Ribonuclease P protein component, from Bacteroidota, is the target here, and the binder is a 63-residue minibinder.

Target sequence: MRMGFGKNERLKSQKVLQSVFDNGKALTSYPLKFIYLPLPACKDSQSQVAVMVGKKKFKHAVKRNQIKRKIREAYRLNKHLIFNNIEGNYAFLILYIGDDLPSYETIESSVVSLINKFITVEKNENADS
Starting binder, the first baseline: MSEYEFVLAMYREARERARAGDNSATARQLRRLVEPYDGGSPEEAARRILEDYDVEVIPANDQ

Structure prediction before any mutation:
Amino acid sequence: MRMGFGKNERLKSQKVLQSVFDNGKALTSYPLKFIYLPLPACKDSQSQVAVMVGKKKFKHAVKRNQIKRKIREAYRLNKHLIFNNIEGNYAFLILYIGDDLPSYETIESSVVSLINKFITVEKNENADS
Amino acid sequence: MSEYEFVLAMYREARERARAGDNSATARQLRRLVEPYDGGSPEEAARRILEDYDVEVIPANDQ
Repeated sequence: MRMGFGKNERLKSQKVLQSVFDNGKALTSYPLKFIYLPLPACKDSQSQVAVMVGKKKFKHAVKRNQIKRKIREAYRLNKHLIFNNIEGNYAFLILYIGDDLPSYETIESSVVSLINKFITVEKNENADS
Repeated sequence: MSEYEFVLAMYREARERARAGDNSATARQLRRLVEPYDGGSPEEAARRILEDYDVEVIPANDQ
């Protein structure tokens, strides 16, 4: 069975993916940004997740805690999408870039969108192995 | 892993990728996040990032 990518098709696909990242929305789903790093295979090989909220935009800890709690819950309910589809361990960084307190529905939609984008990128990288 | 340890590792990784000439979208995003904190030790950069951001490390296998 033939895999679907020739040399020229892989180059075009890499350019499209790179263009999406370079134009700012492949790993962004407002109000969240998602940054990931593969972890080396060592004794602490479990994936790590961190949530970050800027203090200058949200000076009150109560608001920052509400944002973090919503992101934590959305991740908890949807993390299976990552681990059911992706091998290896990663450091994930979820950065809140919104201007206002978000609804939970908005946060969960963004988390799911970012997880799906991440899976698409990583599955394409693994498609020719 | 503590929040400090995570941020320190993140800062070091961003610097390593920059030194290696990694221009991937991920490397650029990391660099933008951390480069305002360049100029001192990685430990000082991590402390300054934590002054500006709440950081919460979430267990990968949360109950």

Everything said here about structure and binding comes from computation, and none of it has been measured.

### A25S/N61R

This mutant changes A25 on binder helix 2 to serine and N61 in the C-terminal loop to arginine. It is superior by the score and becomes the new baseline. A25 rests against target F21, while S25 only grazes D22 and A26. The bigger change is in the loop: N61 is merely near target K79, but R61 lies against F83 and its side chain hydrogen-bonds to the backbone of G88. The longer, polar arginine probably helps by reaching more of the target, though the pair was not separated.

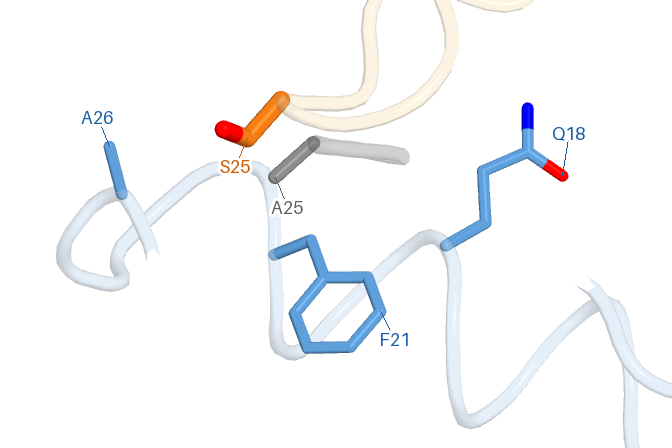
A25S, with the old side chain in gray, the new one in orange and target residues Q18, F21 and A26 in blue. In every panel, a dashed line is a polar contact in that particular model; some don't hold up in repeat predictions, and the text doesn't count them.

### L33F/E56P

Here L33 on helix 2 becomes phenylalanine and E56 on the binder's strand becomes proline. Predicted binding is greatly reduced, and the baseline stands. F33 still covers target M52 and adds L95, so lost contact at 33 doesn't explain the drop. At 56, the backbone pairing with target V51 survives, but the salt bridge to R72 is gone. Losing that negative charge beside an arginine is a likely cause, although L33F may contribute.

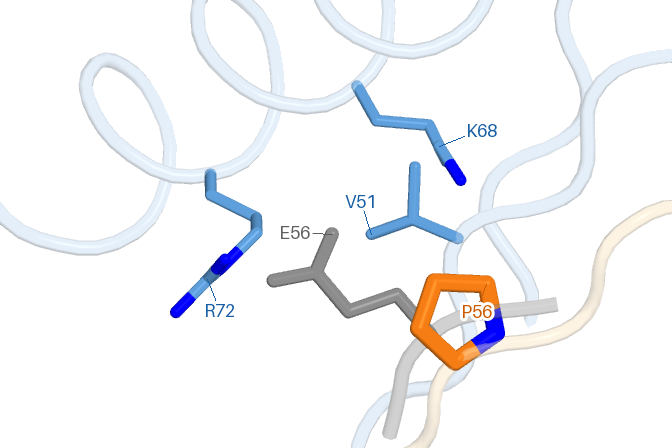
E56P, shown with target residues V51, K68 and R72.

### F6L/E51N

F6 on helix 1 is replaced by leucine, and E51 at the end of helix 3 by asparagine. The calculation disfavors the mutant, so the baseline is kept. F6 sits against target Q48 and A50; L6 keeps A50, gives up Q48 and picks up L93. Residue 51 holds its backbone hydrogen bond to K55, but neighboring L50 loses its own. Leucine lacks the flat aromatic ring of phenylalanine, which may matter here, but the two substitutions can't be told apart.

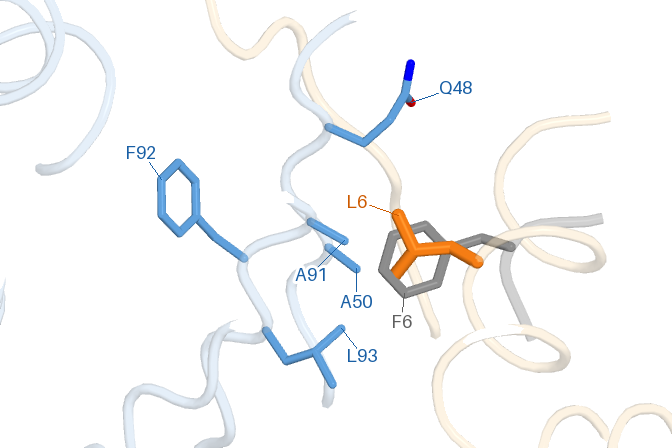
F6L, shown with target residues Q48, A50, A91, F92 and L93.

### F6I/R61N

This one puts isoleucine at position 6 and returns position 61 to asparagine. It is predicted to bind much more weakly than the baseline, which stays. I6 touches A50 but no longer Q48. N61 still meets F83 but drops the hydrogen bond to the G88 backbone. Contacts made elsewhere by Q29, L33 and L50 also disappear. A smaller, non-aromatic side chain at 6 and a shorter one at 61 both plausibly cost something, in unknown proportion.

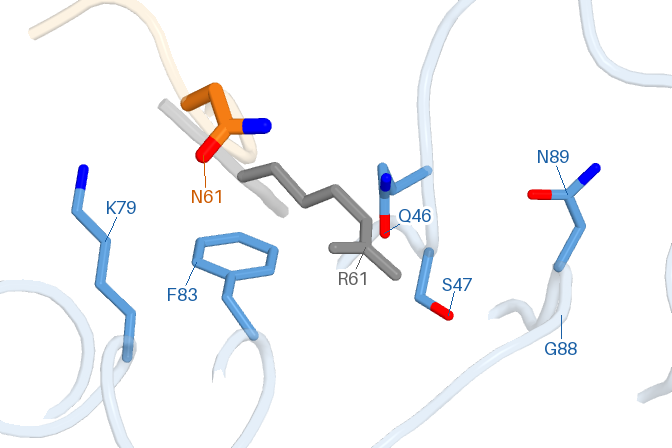
R61N, shown with target residues Q46, S47, K79, F83, G88 and N89.

### Q29E/L33V

Both substitutions fall on helix 2: Q29 to glutamate and L33 to valine. The mutant is inferior by the score, and the baseline is unchanged. Q29 lies on target I35, whereas E29 turns to K33 and forms a salt bridge with it. L33 covers M52, but V33 only skims I35, M52 and L95. The gain at 29 looks sound on charge grounds, so the shorter valine is the likelier weak point, though this pair alone can't prove it.

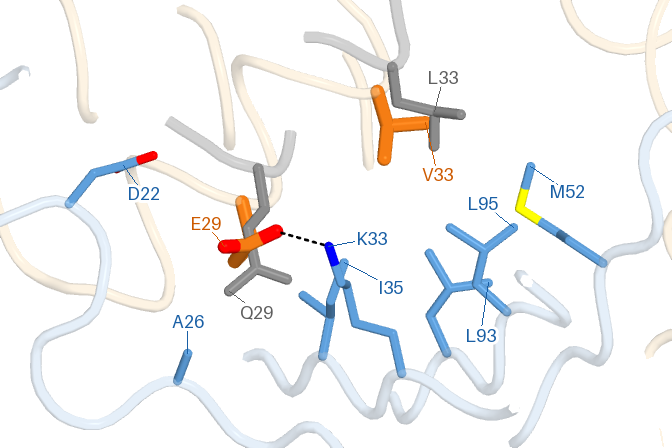
Q29E and L33V, shown with target residues D22, A26, K33, I35, M52, L93 and L95.

### L33T/A60L

Threonine replaces L33, and leucine replaces A60 in the C-terminal loop. Predicted binding is reduced, so the baseline holds. T33 has only marginal contact with M52 and L95. A60 touches S47 and Q48 and makes a backbone hydrogen bond to Y75; L60 sits on Q46 and S47 without that bond. Nearby, R61 loses F83 and G88, and D62 loses its salt bridge with K79. The larger leucine may disturb this loop, while the more polar threonine suits M52 less well.

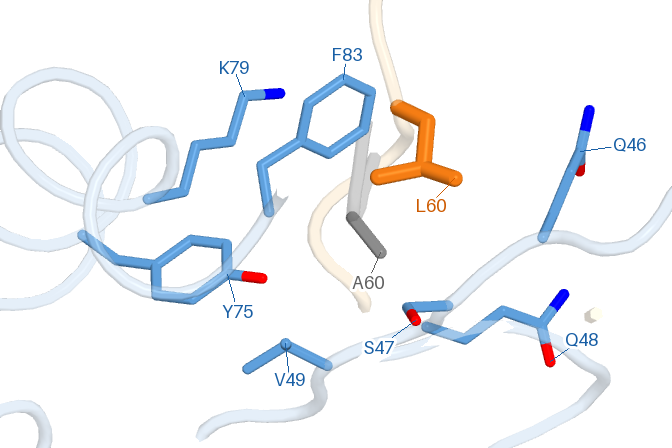
A60L, shown with target residues Q46, S47, Q48, V49, Y75, K79 and F83.

### L33W/R61I

Tryptophan goes in at position 33 and isoleucine at 61. The calculation disfavors this mutant too, and the baseline carries on. W33 keeps M52 and adds L93, and F6 and M10 also gain contacts. I61 remains against F83 but cannot make the side-chain hydrogen bond to G88 that R61 makes. That lost polar contact is one possible reason; the contacts at 33 give no clear one.

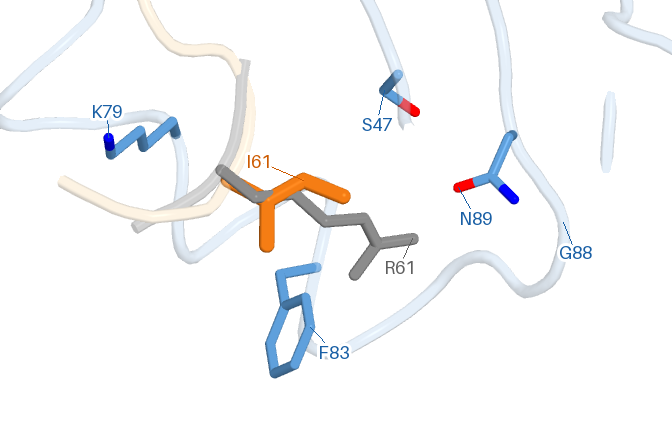
R61I, shown with target residues S47, K79, F83, G88 and N89.

### A60S/D62W

Two loop residues change, A60 to serine and D62 to tryptophan. The result is predicted to bind more weakly than the baseline, which remains in place. S60 hydrogen-bonds to target Q46 but loses S47, Q48 and the backbone bond to Y75. D62 forms a salt bridge with K79; W62 lies on R76 instead. R61 also lets go of F83 and G88. Trading an acid for a neutral ring beside a lysine is a reasonable suspect, with A60S not excluded.

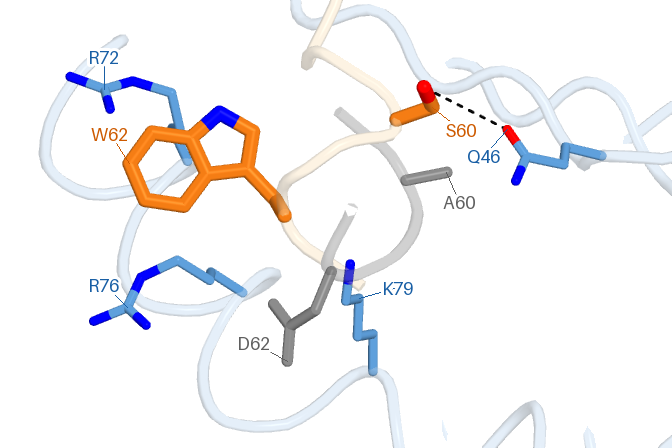
A60S and D62W, with the old binder laid onto the new pose and target residues Q46, R72, R76 and K79.

### L50W/R61D

L50 near the end of helix 3 becomes tryptophan, and R61 becomes aspartate. By the score the mutant is inferior, and the baseline is retained. The backbone of L50 hydrogen-bonds to target K55, while W50 has only slight contact there. D61 loses both F83 and G88 and comes no closer than the edge of Q46. Around it, A60 loses its bond to Y75 and D62 its salt bridge with K79. Aspartate is too short to replace arginine's reach, which may be part of the loss.

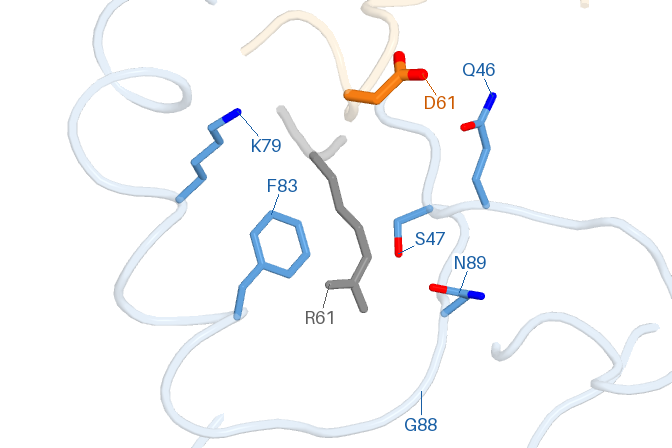
R61D, shown with target residues Q46, S47, K79, F83, G88 and N89.

### N23T/I58F

N23, in the loop before helix 2, becomes threonine, and I58 on the strand becomes phenylalanine. Predicted binding is essentially unchanged, so the baseline isn't replaced. N23 is only close to Q18 and D22, and T23 has no lasting target contact. F58 keeps the backbone pairing with V49 and the contacts with V49, R72 and Y75, and adds V51. The larger ring covers more surface, but R61 loses its bond to G88, and the contacts don't settle why the sum is level.

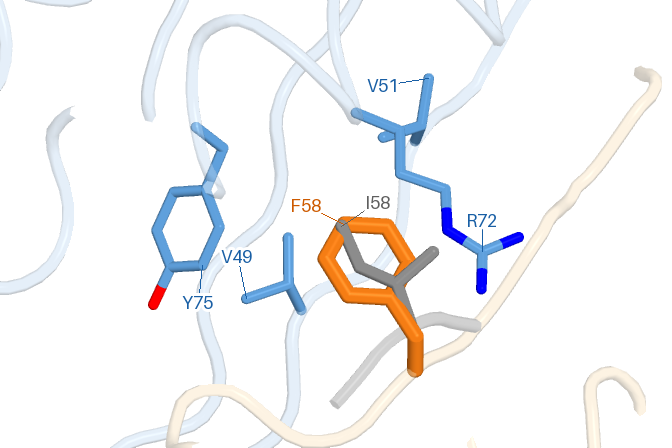
I58F, shown with target residues V49, V51, R72 and Y75.

### R17Q/R61Q

Glutamine replaces two arginines, R17 on helix 1 and R61 in the loop. The score barely moves, and the baseline stays. R17 lies on target L37, which Q17 only brushes. Q61 has faint contact with K79 and F83 and no bond to G88. Elsewhere, F6 gains A91 and L93, and E13 gains P38. Those gains may offset the losses, so neither arginine looks indispensable in this model.

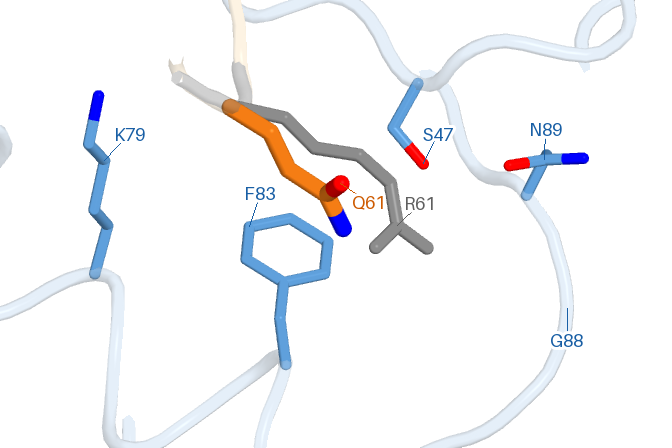
R61Q, shown with target residues S47, K79, F83, G88 and N89.

### E56G/A60D

Glycine takes the place of E56, and aspartate that of A60. The mutant is predicted to bind more weakly, leaving the baseline as it was. G56 preserves the backbone pairing with V51 but has no side chain to meet R72, so the salt bridge vanishes. D60 loses S47, Q48 and the bond to Y75, and R61 loses F83 and G88. The missing charge at 56 is again a plausible cost, shared with whatever A60D does.

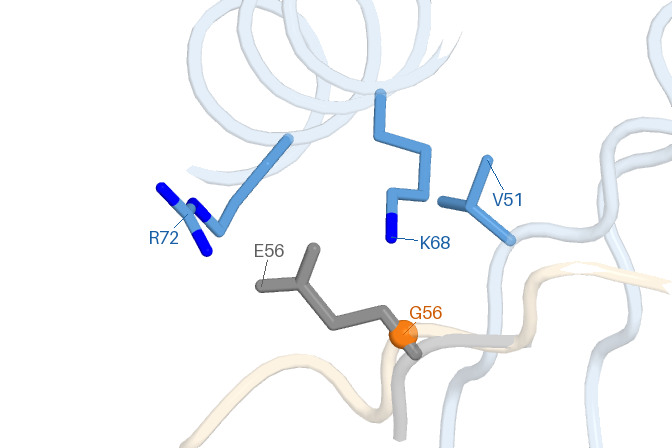
E56G, shown with target residues V51, K68 and R72.

### N23H/Q63E

N23 becomes histidine, and Q63, the last residue, becomes glutamate. Predicted binding is about the same, and the baseline continues. H23 is only near D22, and position 63 has no lasting target contact with either side chain. Substitutions that touch so little would be expected to matter little.

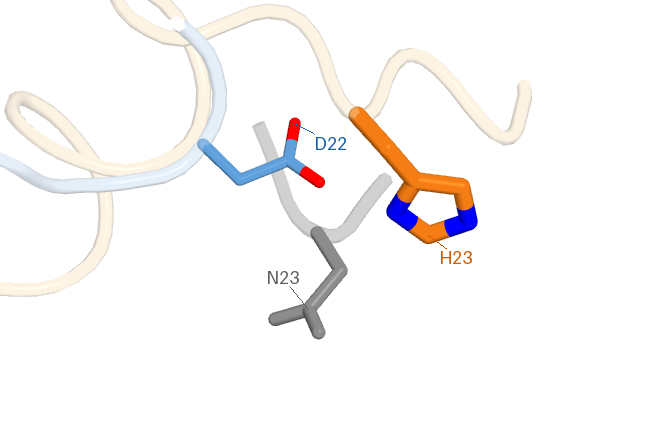
N23H, shown with target residue D22.

### F6I/I49T

Isoleucine appears at position 6 again, this time with I49 on helix 3 changed to threonine. The mutant is strongly disfavored by the calculation, and the baseline survives. I6 again keeps A50 and loses Q48. Position 49 has only slight contact with M52 before and after. L33 loses M52, and D54 loses its salt bridge with K55. Since position 49 touches so little, the loss of the aromatic ring at 6 is the likelier cause, though not an isolated one.

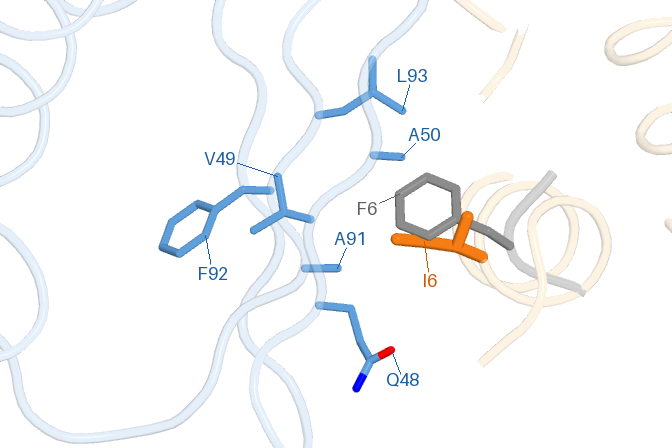
F6I, shown with target residues Q48, V49, A50, A91, F92 and L93.

### Q29E/I58F

This mutant pairs glutamate at 29 with phenylalanine at 58. It is favored by the calculation and becomes the new baseline. E29 trades I35 for A26 and K33, with a salt bridge to K33. F58 retains the V49 pairing and the V49, R72 and Y75 contacts, and adds V51. F6 also gains A91. An acid facing a lysine and a broader hydrophobic ring both make sense, but the improvement belongs to the pair.

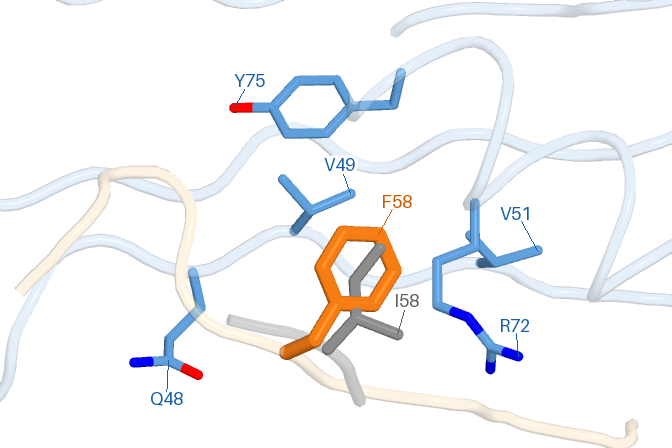
I58F, shown with target residues Q48, V49, V51, R72 and Y75.

### M10L/D52T

M10 on helix 1 becomes leucine, and D52 at the end of helix 3 becomes threonine. Predicted binding is reduced against the new baseline, which is kept. M10 sits on target M52, but L10 only grazes L37 and L93. T52 keeps the backbone-to-backbone bond with K55, while E51 loses its own backbone bond there. The shorter reach of leucine may explain part of this.

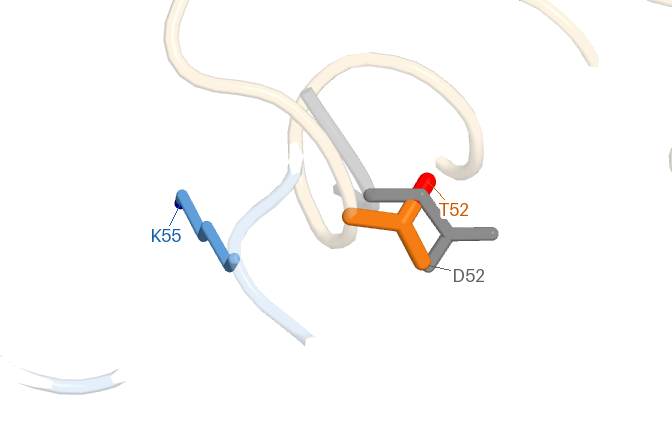
D52T, shown with target residue K55.

### E29I/D54E

Isoleucine replaces E29, and glutamate replaces D54 on the strand. By the score this is far inferior, and the baseline stands. I29 contacts A26 and I35 but gives up the salt bridge with K33. E54 keeps its backbone pairing with V53 and its salt bridges with R64 and K68, but loses the one with K55. Both changes thus cost a charge pair, which fits the large drop without dividing the blame.

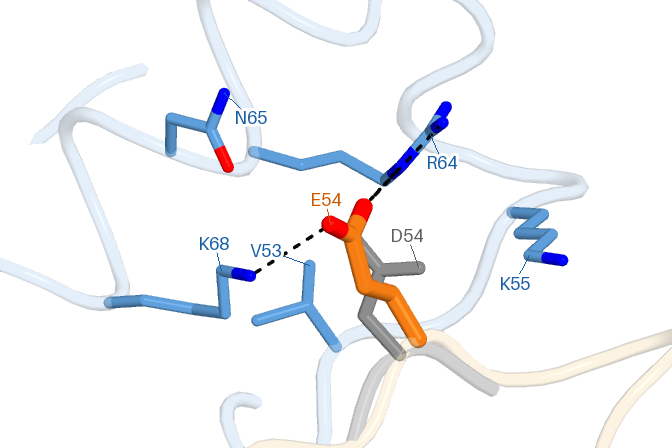
D54E, shown with target residues V53, K55, R64, N65 and K68.

### The best design and what this target wants

The best design overall is the Q29E/I58F mutant, which also carries A25S and N61R. It is predicted to bind far more tightly than the starting binder.

Final binder: MSEYEFVLAMYREARERARAGDNSSTARELRRLVEPYDGGSPEEAARRILEDYDVEVFPARDQ

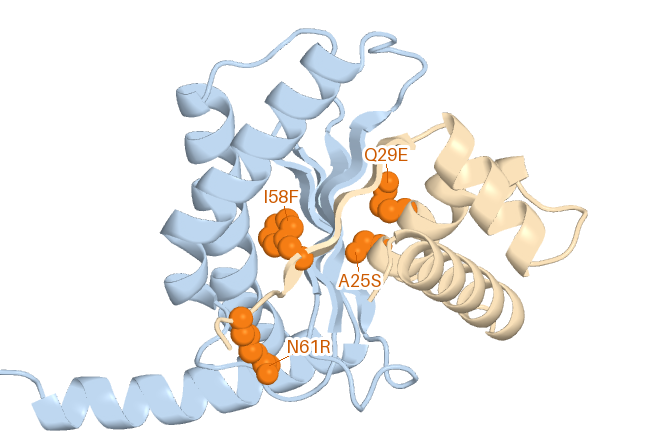
The whole final complex, with the target in pale blue, the binder in pale orange and the side chains that differ from the start as orange spheres.

The predictions favor a binder strand, residues 54 to 58, that pairs by backbone with target V49, V51 and V53 and carries acids toward the target's basic residues. D54 faces K55, R64 and K68, and E56 faces R72; mutants lacking E56's charge all score worse. Acids also suit positions 29 and 62, opposite K33 and K79, though E29 succeeds only alongside F58.

The hydrophobic side needs phenylalanine at 6, where leucine and isoleucine both appear in losing pairs, and leucine at 33, where smaller and larger replacements alike do. An aromatic at 58 is neutral in one pair and favorable in another. Alanine at 60 is best left small and uncharged, since leucine, serine and aspartate all come with losses. Arginine at 61 is useful but perhaps not essential, as glutamine holds level beside R17Q. Position 23 is tolerant.

What to avoid is removing acids that face lysine or arginine, and trimming F6 or resizing L33. Most of these substitutions were tried in pairs, so each lesson is a lead rather than a proof.